User: The site I'm asking about has a greasy helical face, with Pro82, Leu85 and Leu86, beside loops rich in acid, including Glu43 and Glu44, while Lys72 and Lys88 add positive charge. A binder has to bury apolar surface there without stranding polar or charged groups. The target is ribosome-binding factor A from Fokinia, possibly a single domain of it.
Target sequence: MYNHYFKGQAPSNRQAMLAKAIRNEIALLAVRGELLEYGISGEEVTITGSNISRDLKNASVFVHINNFLNSKDSKENGNSAPYDLLLKNFENAKHFIRSKICAAMSMRYVPQLYFKRDHSIDALHEIDVVIRSLSN
Starting nanobody: EVQLVESGGGLVQAGGSLRLSCVASGISIKYPWAAWYRQPPGNERDWVATIMGFTTSYADSVKGRFTVSRDNAKNTLYLQMNSLEPEDTATYYCWDHRTNIWGQGTLVTVSS

Modelled complex:
């Protein structure tokens, strides 16, 4: 009675719930160490979010390398190699990840996964650096 | 305690080869992100190569000549350096992203 499914559900509500579940499942795989053989560690990588298309056939999955902006491999080197390698590793793991999502969520059709760097965290770091410099 | 110890440096003629080793203790080398850097005499430390899992990337100056690999049983990261040139002369360091720990370095000298 009080846990009604949403009447007149818009595709955006279904998209949001599925995107959150996909993000959470991939994050669990990483934390459990199930992606280590693909070079993906939950200690060094965060799955920050996911968006899914209206037809539920395509999902963008956003990833972040923890503490990336504090290393010499950061944007200051002019080299995006760590993210290029990470995204290649996720691409190599894609079919394994989709099979795990299929099993965990009992899905008839698992969306295609497109792994992308999450640039929004980089922007927040730049803002924090500016704020700290103004405090001087 | 996490420790990285490089070895395998030395004097070599141009065109020669060396294999550097980086032995890790206190961590598993299975972690996906490690790198090799080098510091030429009187210069800043330069990026050489990165390994993340089994994928690798190289600085343009060493592509095709240097290869990074790992041996999980020995907890060791390797840098195979072939076709060495005098400009490859440097102290070579391994670095682990997770711990932000550097090794002590190993000197490579390439003579003409």
């Amino acid at each position: 009675m009080y846990n009604h499914y949403f009447k007149g559900q818009a595709p955006s509500n279904r998209q949001a719930m599925l995107a959150k579940a996909i993000r959470n499942e991939i994050a669990l795989l990483a934390v459990r160490g199930e992606l280590l053989e693909y070079g993906i560690s939950g200690e060094e990588v965060t799955i920050t979010g996911s968006n899914i298309s209206r037809d539920l056939k395509n999902a963008s999955v956003f990833v972040h390398i923890n503490n990336f902006l504090n290393s010499k491999d950061s944007k200051e080197n002019g080299n995006s190699a760590p993210y290029d390698l990470l995204l290649k590793n996720f691409e190599n793991a894609k079919h394994f990840i989709r099979s795990k999502i299929c099993a965990a969520m009992s899905m008839r059709y698992v969306p295609q996964l497109y792994f992308k760097r999450d640039h929004s965290i980089d922007a927040l770091h730049e803002i924090d650096v500016v704020i700290r410099s103004l405090s001087n | 305690e996490v420790q990285l110890v490089e070895s395998g440096g030395g004097l070599v003629q141009a065109g020669g080869s060396l294999r550097l080793s980086c032995v890790a203790s206190g961590i598993s080398i299975k972690y996906p992100w490690a790198a090799w850097y080098r510091q030429p005499p009187g210069n800043e430390r330069d990026w050489v190569a990165t390994i993340m899992g089994f994928t690798t990337s190289y600085a343009d100056s060493v592509k095709g000549r240097f290869t990074v690999s790992r041996d999980n049983a020995k907890n060791t990261l390797y840098l195979q350096m072939n076709s060495l040139e005098p400009e490859d002369t440097a102290t070579y360091y391994c670095w682990d992203h997770r711990t932000n720990i550097w090794g002590q370095g190993t000197l490579v000298t390439v003579s003409s």
What does the nanobody start with?

Expert: Its first two binding loops and the third each take a share. Binder Met52 lies against the target's Pro82, Leu85 and Leu86, Trp33 reaches Asp73 and its apolar neighbours, and Arg98 pairs with the target's Glu43. Numbering simply runs along each chain, not by an antibody scheme. Nothing here was measured: the structures and the effects on binding are all computational predictions. Each mutant is compared with the best design so far, the baseline.

User: Take binder tryptophan 33 to histidine. Trp33 lies against the target's Ile65, Phe68, Asp73 and Pro82, and hydrogen-bonds to Asp73. Is the mutant a gain or a loss for binding, in your view?

Expert: Seemingly a gain, by prediction, so histidine 33 is carried into the baseline. His33 leaves that whole set of contacts and instead sits against the target's Glu44, with a hydrogen bond to it. A smaller, polar ring probably suits the acidic loop better than a large indole does, although the contact list alone wouldn't have promised a gain.

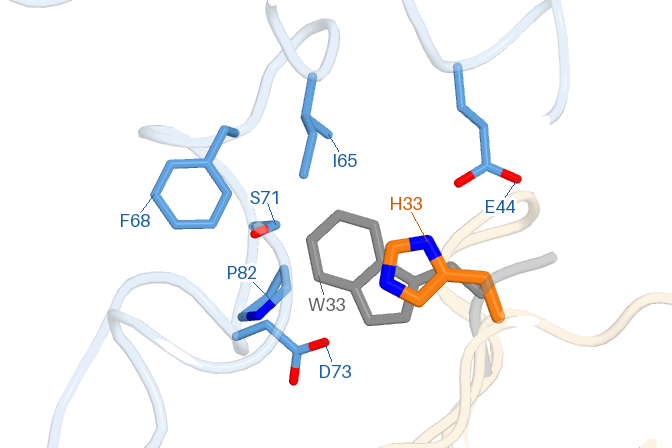
Binder tryptophan 33 (gray) to histidine (orange), with target residues including Glu44, Asp73 and Pro82 in blue. In every panel, a dashed line is a polar contact in that particular model; the discussion ignores those that don't recur across predictions.

User: Next, three substitutions together: methionine 52 to phenylalanine, serine 57 to alanine and threonine 99 to arginine. Met52 covers the target's Pro82, Leu85 and Leu86, and its backbone hydrogen-bonds to Asn89. Ser57 touches Leu85, and Thr99 has no lasting contact. Is binding tightened or loosened?

Expert: Loosened, the predictions say, so the baseline stays. Yet Phe52 keeps all of Met52's contacts and adds the target's Ile65, Ala57 still meets Leu85, and Arg99 finds no steady partner. Binder Phe54 even gains Tyr38 and Gly39, and Thr55 a hydrogen bond to the backbone of Leu85. The contacts don't explain the loss, and no single substitution can be blamed.

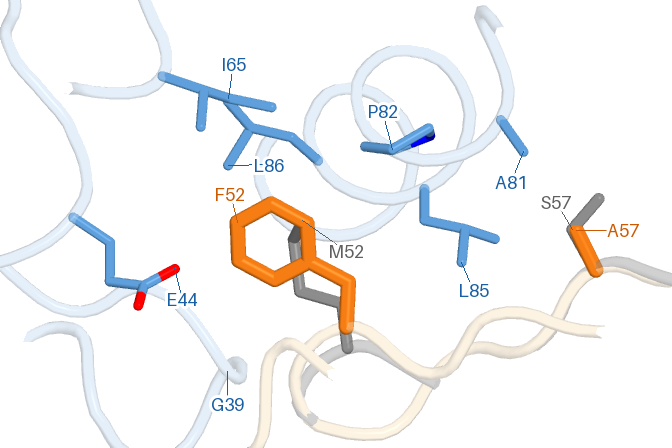
Binder methionine 52 to phenylalanine and serine 57 to alanine, near the target's Ile65, Pro82, Leu85 and Leu86.

User: Now tyrosine 31 to tryptophan, methionine 52 to threonine and threonine 55 to tyrosine. Tyr31 rests on the target's Leu36 and Glu37, Met52 is as before, and Thr55 touches Lys88 and Asn89, with a hydrogen bond to Asn89. Can this set be regarded as beneficial?

Expert: No, it is predicted to be strongly detrimental, and the baseline is unchanged. The model can't place this mutant on the target with any confidence, so there are no new contacts to read. Threonine is smaller and more polar than methionine, a doubtful match for Pro82 and the leucines, but with three changes at once the cause stays open.

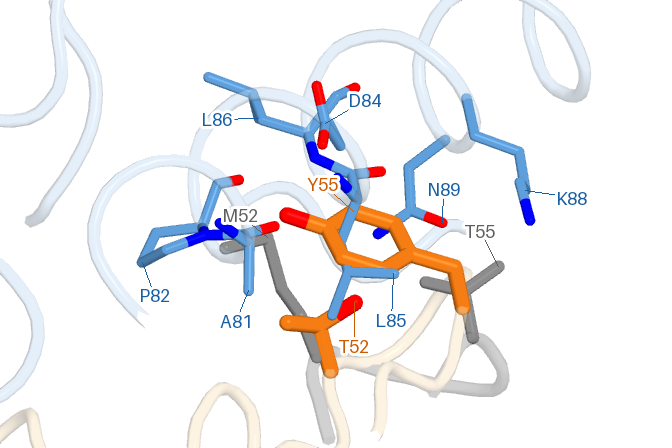
Binder methionine 52 to threonine and threonine 55 to tyrosine, drawn on the baseline's pose, near the target's Pro82, Leu85, Lys88 and Asn89.

User: What about threonine 55 to leucine alone? Thr55 has that contact with the target's Lys88 and Asn89, and the hydrogen bond to Asn89. Does the substitution improve binding?

Expert: No, it is expected to make binding worse, and threonine stays in the baseline. Leu55 still lies against Lys88 and Asn89, but the hydrogen bond is gone. Since leucine's side chain can't form one, that lost polar contact is the likely cost.

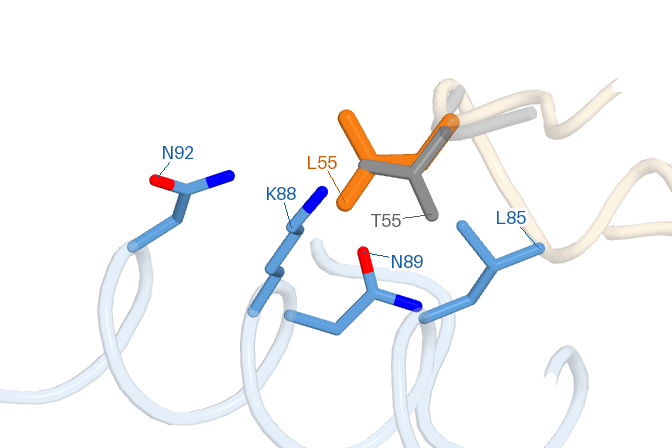
Binder threonine 55 to leucine, beside the target's Leu85, Lys88, Asn89 and Asn92.

User: Then threonine 55 to alanine, with threonine 99 to asparagine and asparagine 100 to aspartate. Thr55 has the same contacts as before, Thr99 has none that last, and Asn100 only grazes the target's Lys72. Is this the better binder?

Expert: No, it is predicted worse, and the baseline holds. Ala55 now touches Leu85 instead of Lys88 and Asn89, and its hydrogen bond is lost. Asn99 adds nothing steady. Asp100 does form a salt bridge with the target's Lys72, as opposite charges should, and binder His33 gains a hydrogen bond to Asp73. Those gains evidently don't cover the cost, which may lie in alanine's small, apolar side chain, though the set doesn't isolate it.

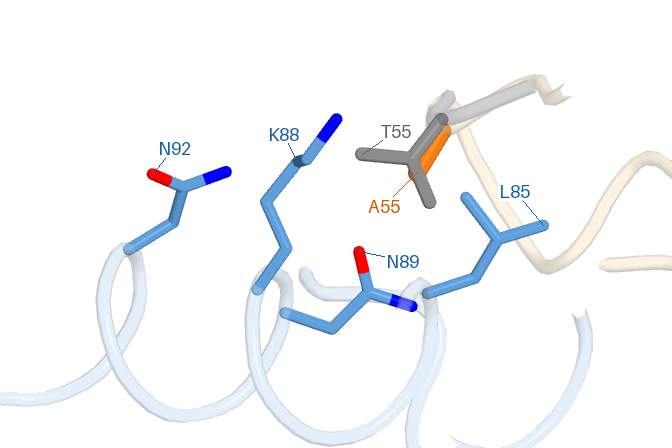
Binder threonine 55 to alanine, beside the target's Leu85, Lys88, Asn89 and Asn92.

User: Another triple: proline 32 to lysine, threonine 55 to leucine and serine 57 to alanine. Pro32 has no steady contact in the current baseline, Thr55 holds Lys88 and Asn89, and Ser57 touches Leu85. Gain or loss?

Expert: Seemingly a gain, on the computed ranking, and all three are carried forward. Lys32 lies along the target's Leu36 and Glu44 and forms a salt bridge with Glu43. Leu55 keeps Lys88 and Asn89 without the hydrogen bond, and Ala57 keeps Leu85. Binder His33 now touches Pro82 and bonds to Glu44 through its backbone rather than its side chain, while binder Asp96 ends up uncomfortably near Glu44, a like charge. Lysine's positive charge beside two acids is the plausible benefit, but the credit belongs to the set. Leucine 55 alone was predicted worse.

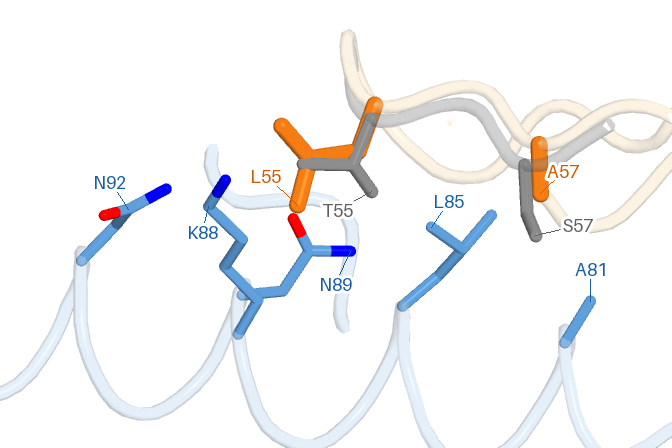
Binder threonine 55 to leucine and serine 57 to alanine, near the target's Leu85, Lys88 and Asn89.

User: With leucine 55 now in the baseline, touching the target's Lys88 and Asn89, try leucine 55 to tyrosine. Tightened or loosened?

Expert: Loosened, and by a wide margin in the predictions, so leucine stays. Tyr55 touches Leu85 and Asn89 but gives up Lys88. Elsewhere, binder Lys32 loses its contact with Glu44, while His97 gains a hydrogen bond to that same residue. Tyrosine's greater bulk is probably a poor fit here.

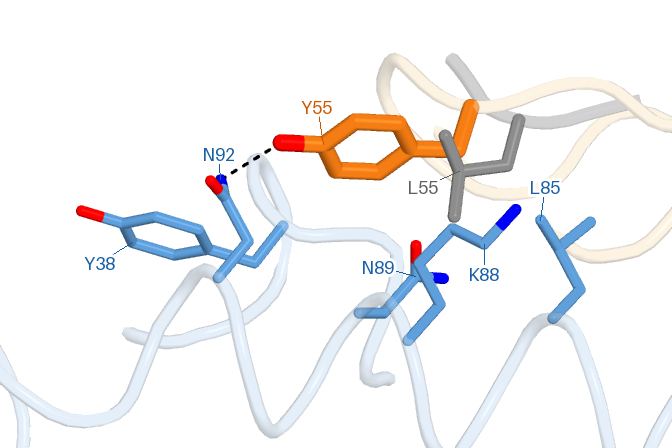
Binder leucine 55 to tyrosine, with the target's Tyr38, Leu85, Lys88 and Asn89.

User: Tyrosine 31 to phenylalanine removes only a hydroxyl. Tyr31 sits on the target's Leu36 and Glu37. Can the substitution be regarded as beneficial?

Expert: No, it is predicted to be severely detrimental, and tyrosine remains. The mutant has no reliable placement on the target, so any new contacts are unknown. The hydroxyl seems to matter, yet the baseline shows no hydrogen bond from Tyr31 to the target, so the contacts don't say why.

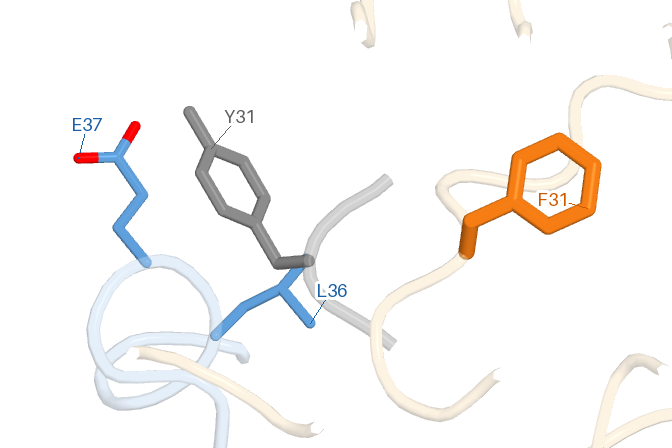
Binder tyrosine 31 to phenylalanine, drawn on the baseline's pose, with the target's Leu36 and Glu37.

User: Methionine 52 to leucine swaps one apolar side chain for another. Met52 still covers the target's Pro82, Leu85 and Leu86, with its backbone bonded to Asn89. Does that improve binding?

Expert: No, it is modelled as making binding far worse, and methionine stays. Again no dependable bound pose comes out. Apolar character is evidently not enough. Methionine's longer, more flexible chain may matter, but that is only an inference.

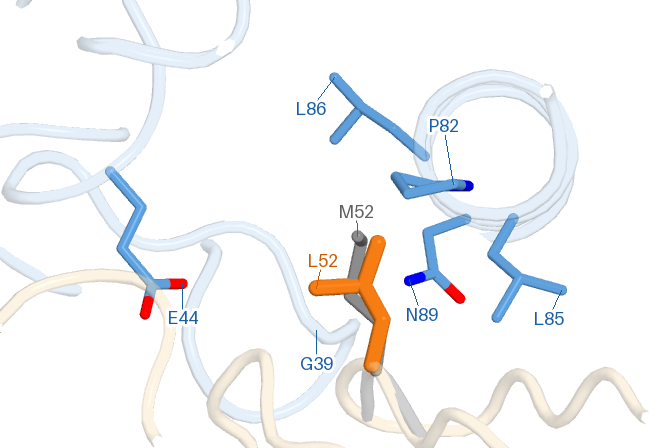
Binder methionine 52 to leucine, drawn on the baseline's pose, near the target's Pro82, Leu85, Leu86 and Asn89.

User: Consider tyrosine 31 to glutamine, histidine 33 to arginine and alanine 57 to arginine. Tyr31 touches the target's Leu36 and Glu37, His33 touches Pro82 and bonds to Glu44 through its backbone, and Ala57 meets Leu85. Is this mutant the better binder?

Expert: No, it is predicted far worse, and the baseline stands. The binding mode can't be modelled with confidence. Glutamine gives up tyrosine's aromatic ring, and an arginine at 57 would bring charge towards apolar Leu85. Either could hurt, but the set doesn't separate them, or say what arginine 33 does by itself.

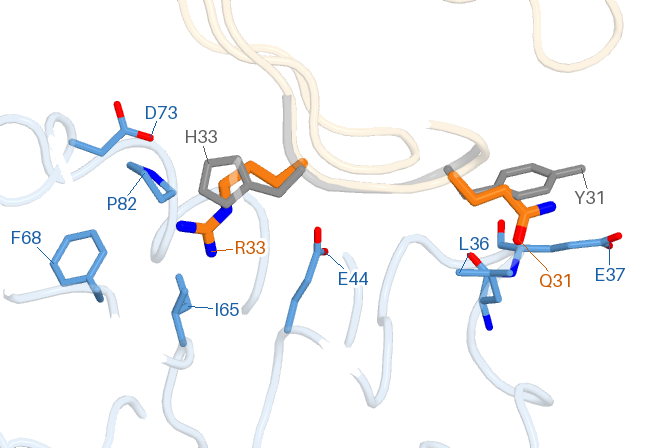
Binder tyrosine 31 to glutamine and histidine 33 to arginine, drawn on the baseline's pose, near the target's Leu36, Glu37, Glu44 and Pro82.

User: Phenylalanine 54 to aspartate looks peripheral, since Phe54 only brushes the target's Glu37. Gain or loss?

Expert: Seemingly a loss, and a large one by prediction, so Phe54 is kept. The model finds no convincing bound arrangement. Aspartate trades an apolar ring for a negative charge near acidic Glu37, and that repulsion is a plausible cause.

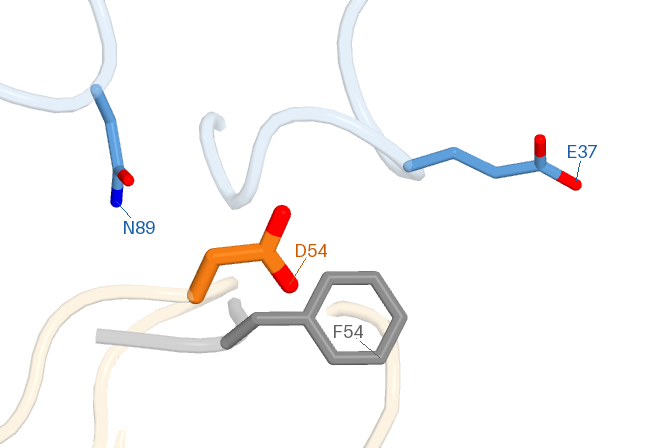
Binder phenylalanine 54 to aspartate, drawn on the baseline's pose, with the target's Glu37 and Asn89.

User: Now lysine 32 to glutamate, phenylalanine 54 to tyrosine and arginine 98 to lysine. Lys32 lies on the target's Leu36 and Glu44 and pairs with Glu43, Phe54 brushes Glu37, and Arg98 rests on Glu43 and Glu44. Tightened or loosened?

Expert: Loosened, to a large degree in the predictions, and the baseline is kept. Glu32 hydrogen-bonds to the target's Ser41 but puts a negative charge close to Glu44. Tyr54 still only brushes Glu37. Lys98 holds both acids and gains a salt bridge with Glu43, while the backbone bond from binder His33 to Glu44 disappears. Reversing the charge at 32 is the likeliest harm, though the set doesn't prove it.

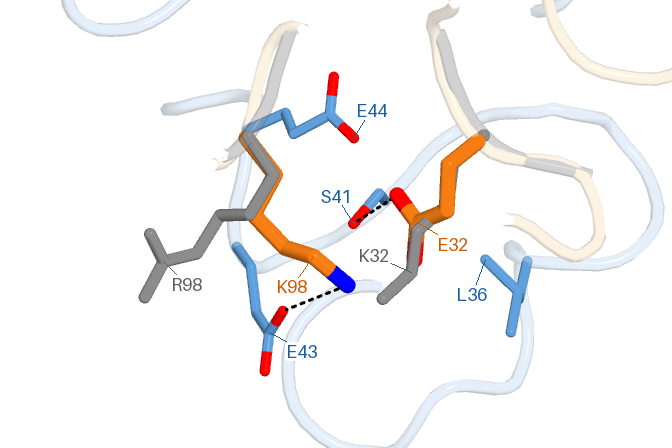
Binder lysine 32 to glutamate and arginine 98 to lysine, near the target's Ser41, Glu43 and Glu44.

User: Methionine 52 to glycine, leucine 55 to alanine and alanine 57 to serine all trim or alter the second loop. Met52 covers Pro82, Leu85 and Leu86 and bonds to Asn89 through its backbone, Leu55 touches Lys88 and Asn89, and Ala57 meets Leu85, all on the target. Is the set beneficial?

Expert: No, it is predicted to be heavily detrimental, and nothing is carried forward. The mutant yields no trustworthy pose. Glycine has no side chain to cover the apolar patch and alanine offers less than leucine, so lost apolar surface is a reasonable guess, with the shares unknown.

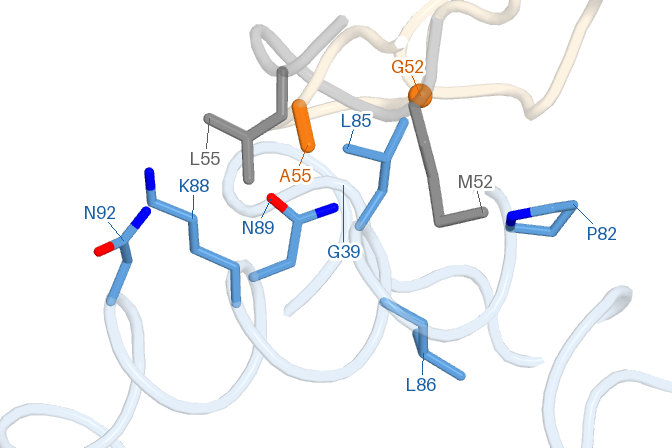
Binder methionine 52 to glycine and leucine 55 to alanine, drawn on the baseline's pose, near the target's Pro82, Leu85, Leu86 and Lys88.

User: Lysine 32 to valine tests that position alone. Lys32 touches the target's Leu36 and Glu44 and has its salt bridge with Glu43. Does valine improve binding?

Expert: No, it is expected to make binding much worse, and lysine stays. Val32 merely skims Glu44, and the salt bridge is gone. Binder His33 loses its backbone bond to Glu44, and Trp95 its contact with Ser71. His97 gains a hydrogen bond to Glu44, and Asp96 no longer crowds that acid, but neither makes up for the loss. Valine has no charge to offer the acids, which probably explains much of it.

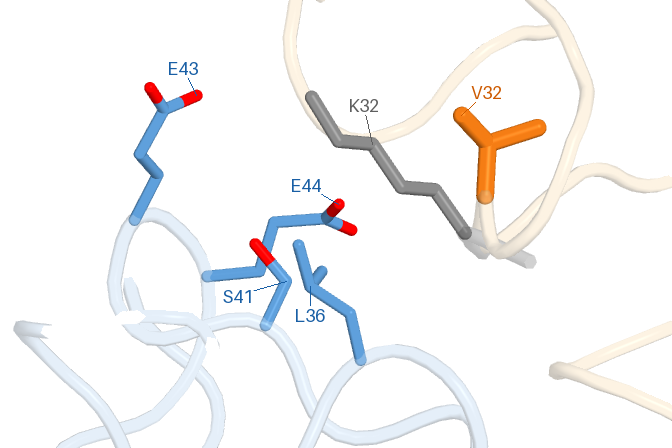
Binder lysine 32 to valine, near the target's Leu36, Ser41, Glu43 and Glu44.

User: And tyrosine 31 to serine, which keeps a hydroxyl but drops the ring that rests on the target's Leu36 and Glu37? Is it the better binder?

Expert: No, it is predicted far worse, and Tyr31 stays. No firm placement on the target emerges. Serine is too small to replace the aromatic surface, so a hydroxyl without the ring is apparently insufficient.

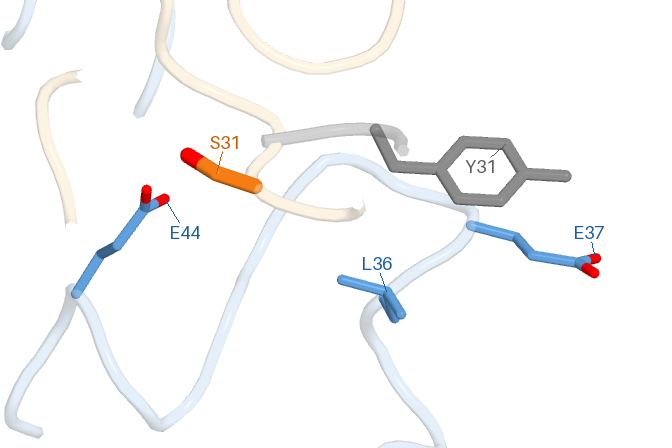
Binder tyrosine 31 to serine, drawn on the baseline's pose, with the target's Leu36, Glu37 and Glu44.

User: Try tyrosine 31 to phenylalanine with threonine 50 to isoleucine and histidine 97 to tyrosine. Tyr31 rests on the target's Leu36 and Glu37, Thr50 touches Leu85, and His97 lies against Glu44 and Ile65, its side chain bonded to the backbone of Asn66. Gain or loss?

Expert: Seemingly a loss, again a large one in the predictions, and the baseline stands. The model gives no bound pose worth reading. Phenylalanine 31 alone had the same predicted result, so it could account for this one, and isoleucine 50 and tyrosine 97 remain unjudged.

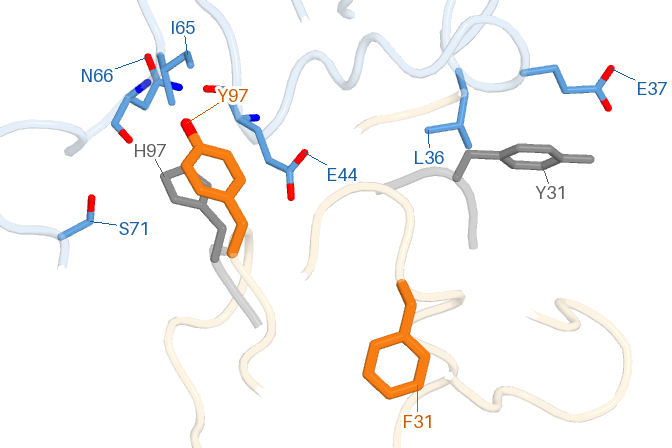
Binder tyrosine 31 to phenylalanine and histidine 97 to tyrosine, drawn on the baseline's pose, near the target's Leu36, Glu37, Ile65 and Asn66.

User: Leucine 55 to proline: Leu55 touches the target's Lys88 and Asn89. Is binding tightened or loosened?

Expert: Loosened, and severely, by prediction, so leucine 55 remains. No confident placement is found for the mutant. Proline is smaller than leucine and its ring stiffens the backbone, either of which could disturb this loop.

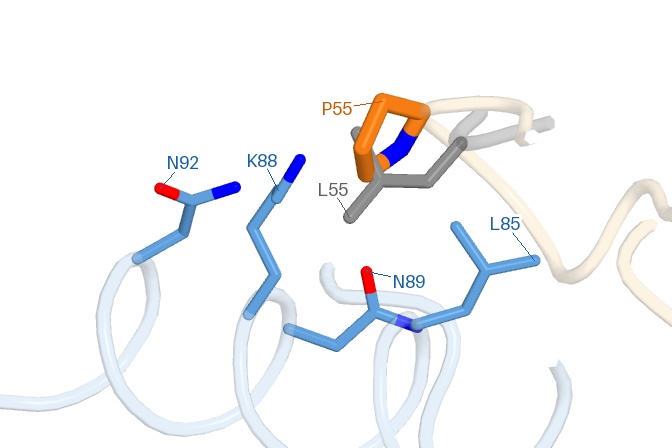
Binder leucine 55 to proline, beside the target's Leu85, Lys88, Asn89 and Asn92.

User: Which design is best overall, then?

Expert: The one with lysine 32, histidine 33, leucine 55 and alanine 57. It is predicted to bind far better than the start, with a confidently modelled interface, though whether it really binds is unknown.
Final design: EVQLVESGGGLVQAGGSLRLSCVASGISIKYKHAAWYRQPPGNERDWVATIMGFLTAYADSVKGRFTVSRDNAKNTLYLQMNSLEPEDTATYYCWDHRTNIWGQGTLVTVSS

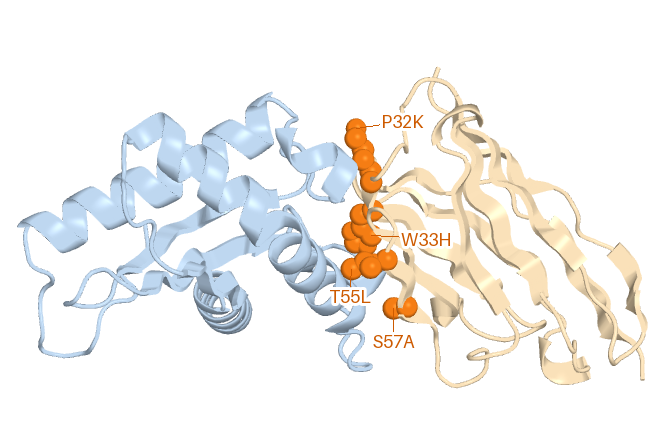
The whole final complex, target in pale blue and binder in pale orange, with the side chains that differ from the start as orange spheres.

User: So what does this target want from a binder?

Expert: The predictions favor tyrosine at binder position 31, against the target's Leu36 and Glu37. Phenylalanine and serine each fail there alone, so both ring and hydroxyl seem to count. At 32 they favor a positive side chain facing Glu43 and Glu44: valine alone is much worse, and glutamate fails in company. At 33, histidine beats tryptophan in a direct comparison.

Position 52 wants methionine over Pro82, Leu85 and Leu86. Leucine alone fails, and phenylalanine, threonine and glycine all sit in losing sets, so being apolar isn't sufficient. Position 55 depends on its surroundings. Threonine beats leucine in the earlier baseline, yet leucine belongs to the winning set, and there tyrosine and proline each fail alone. Alanine at 57 is compatible with the best design, but its own contribution is unproven.

What to avoid is added negative charge near the target's acids: aspartate at 54 is predicted to be very costly, and glutamate at 32 points the same way. Extra contacts are no guarantee either, since a new salt bridge to Lys72 came within a losing set. Binder His97 and Arg98 also meet the acidic loops, but neither was changed alone, so their exact needs remain open.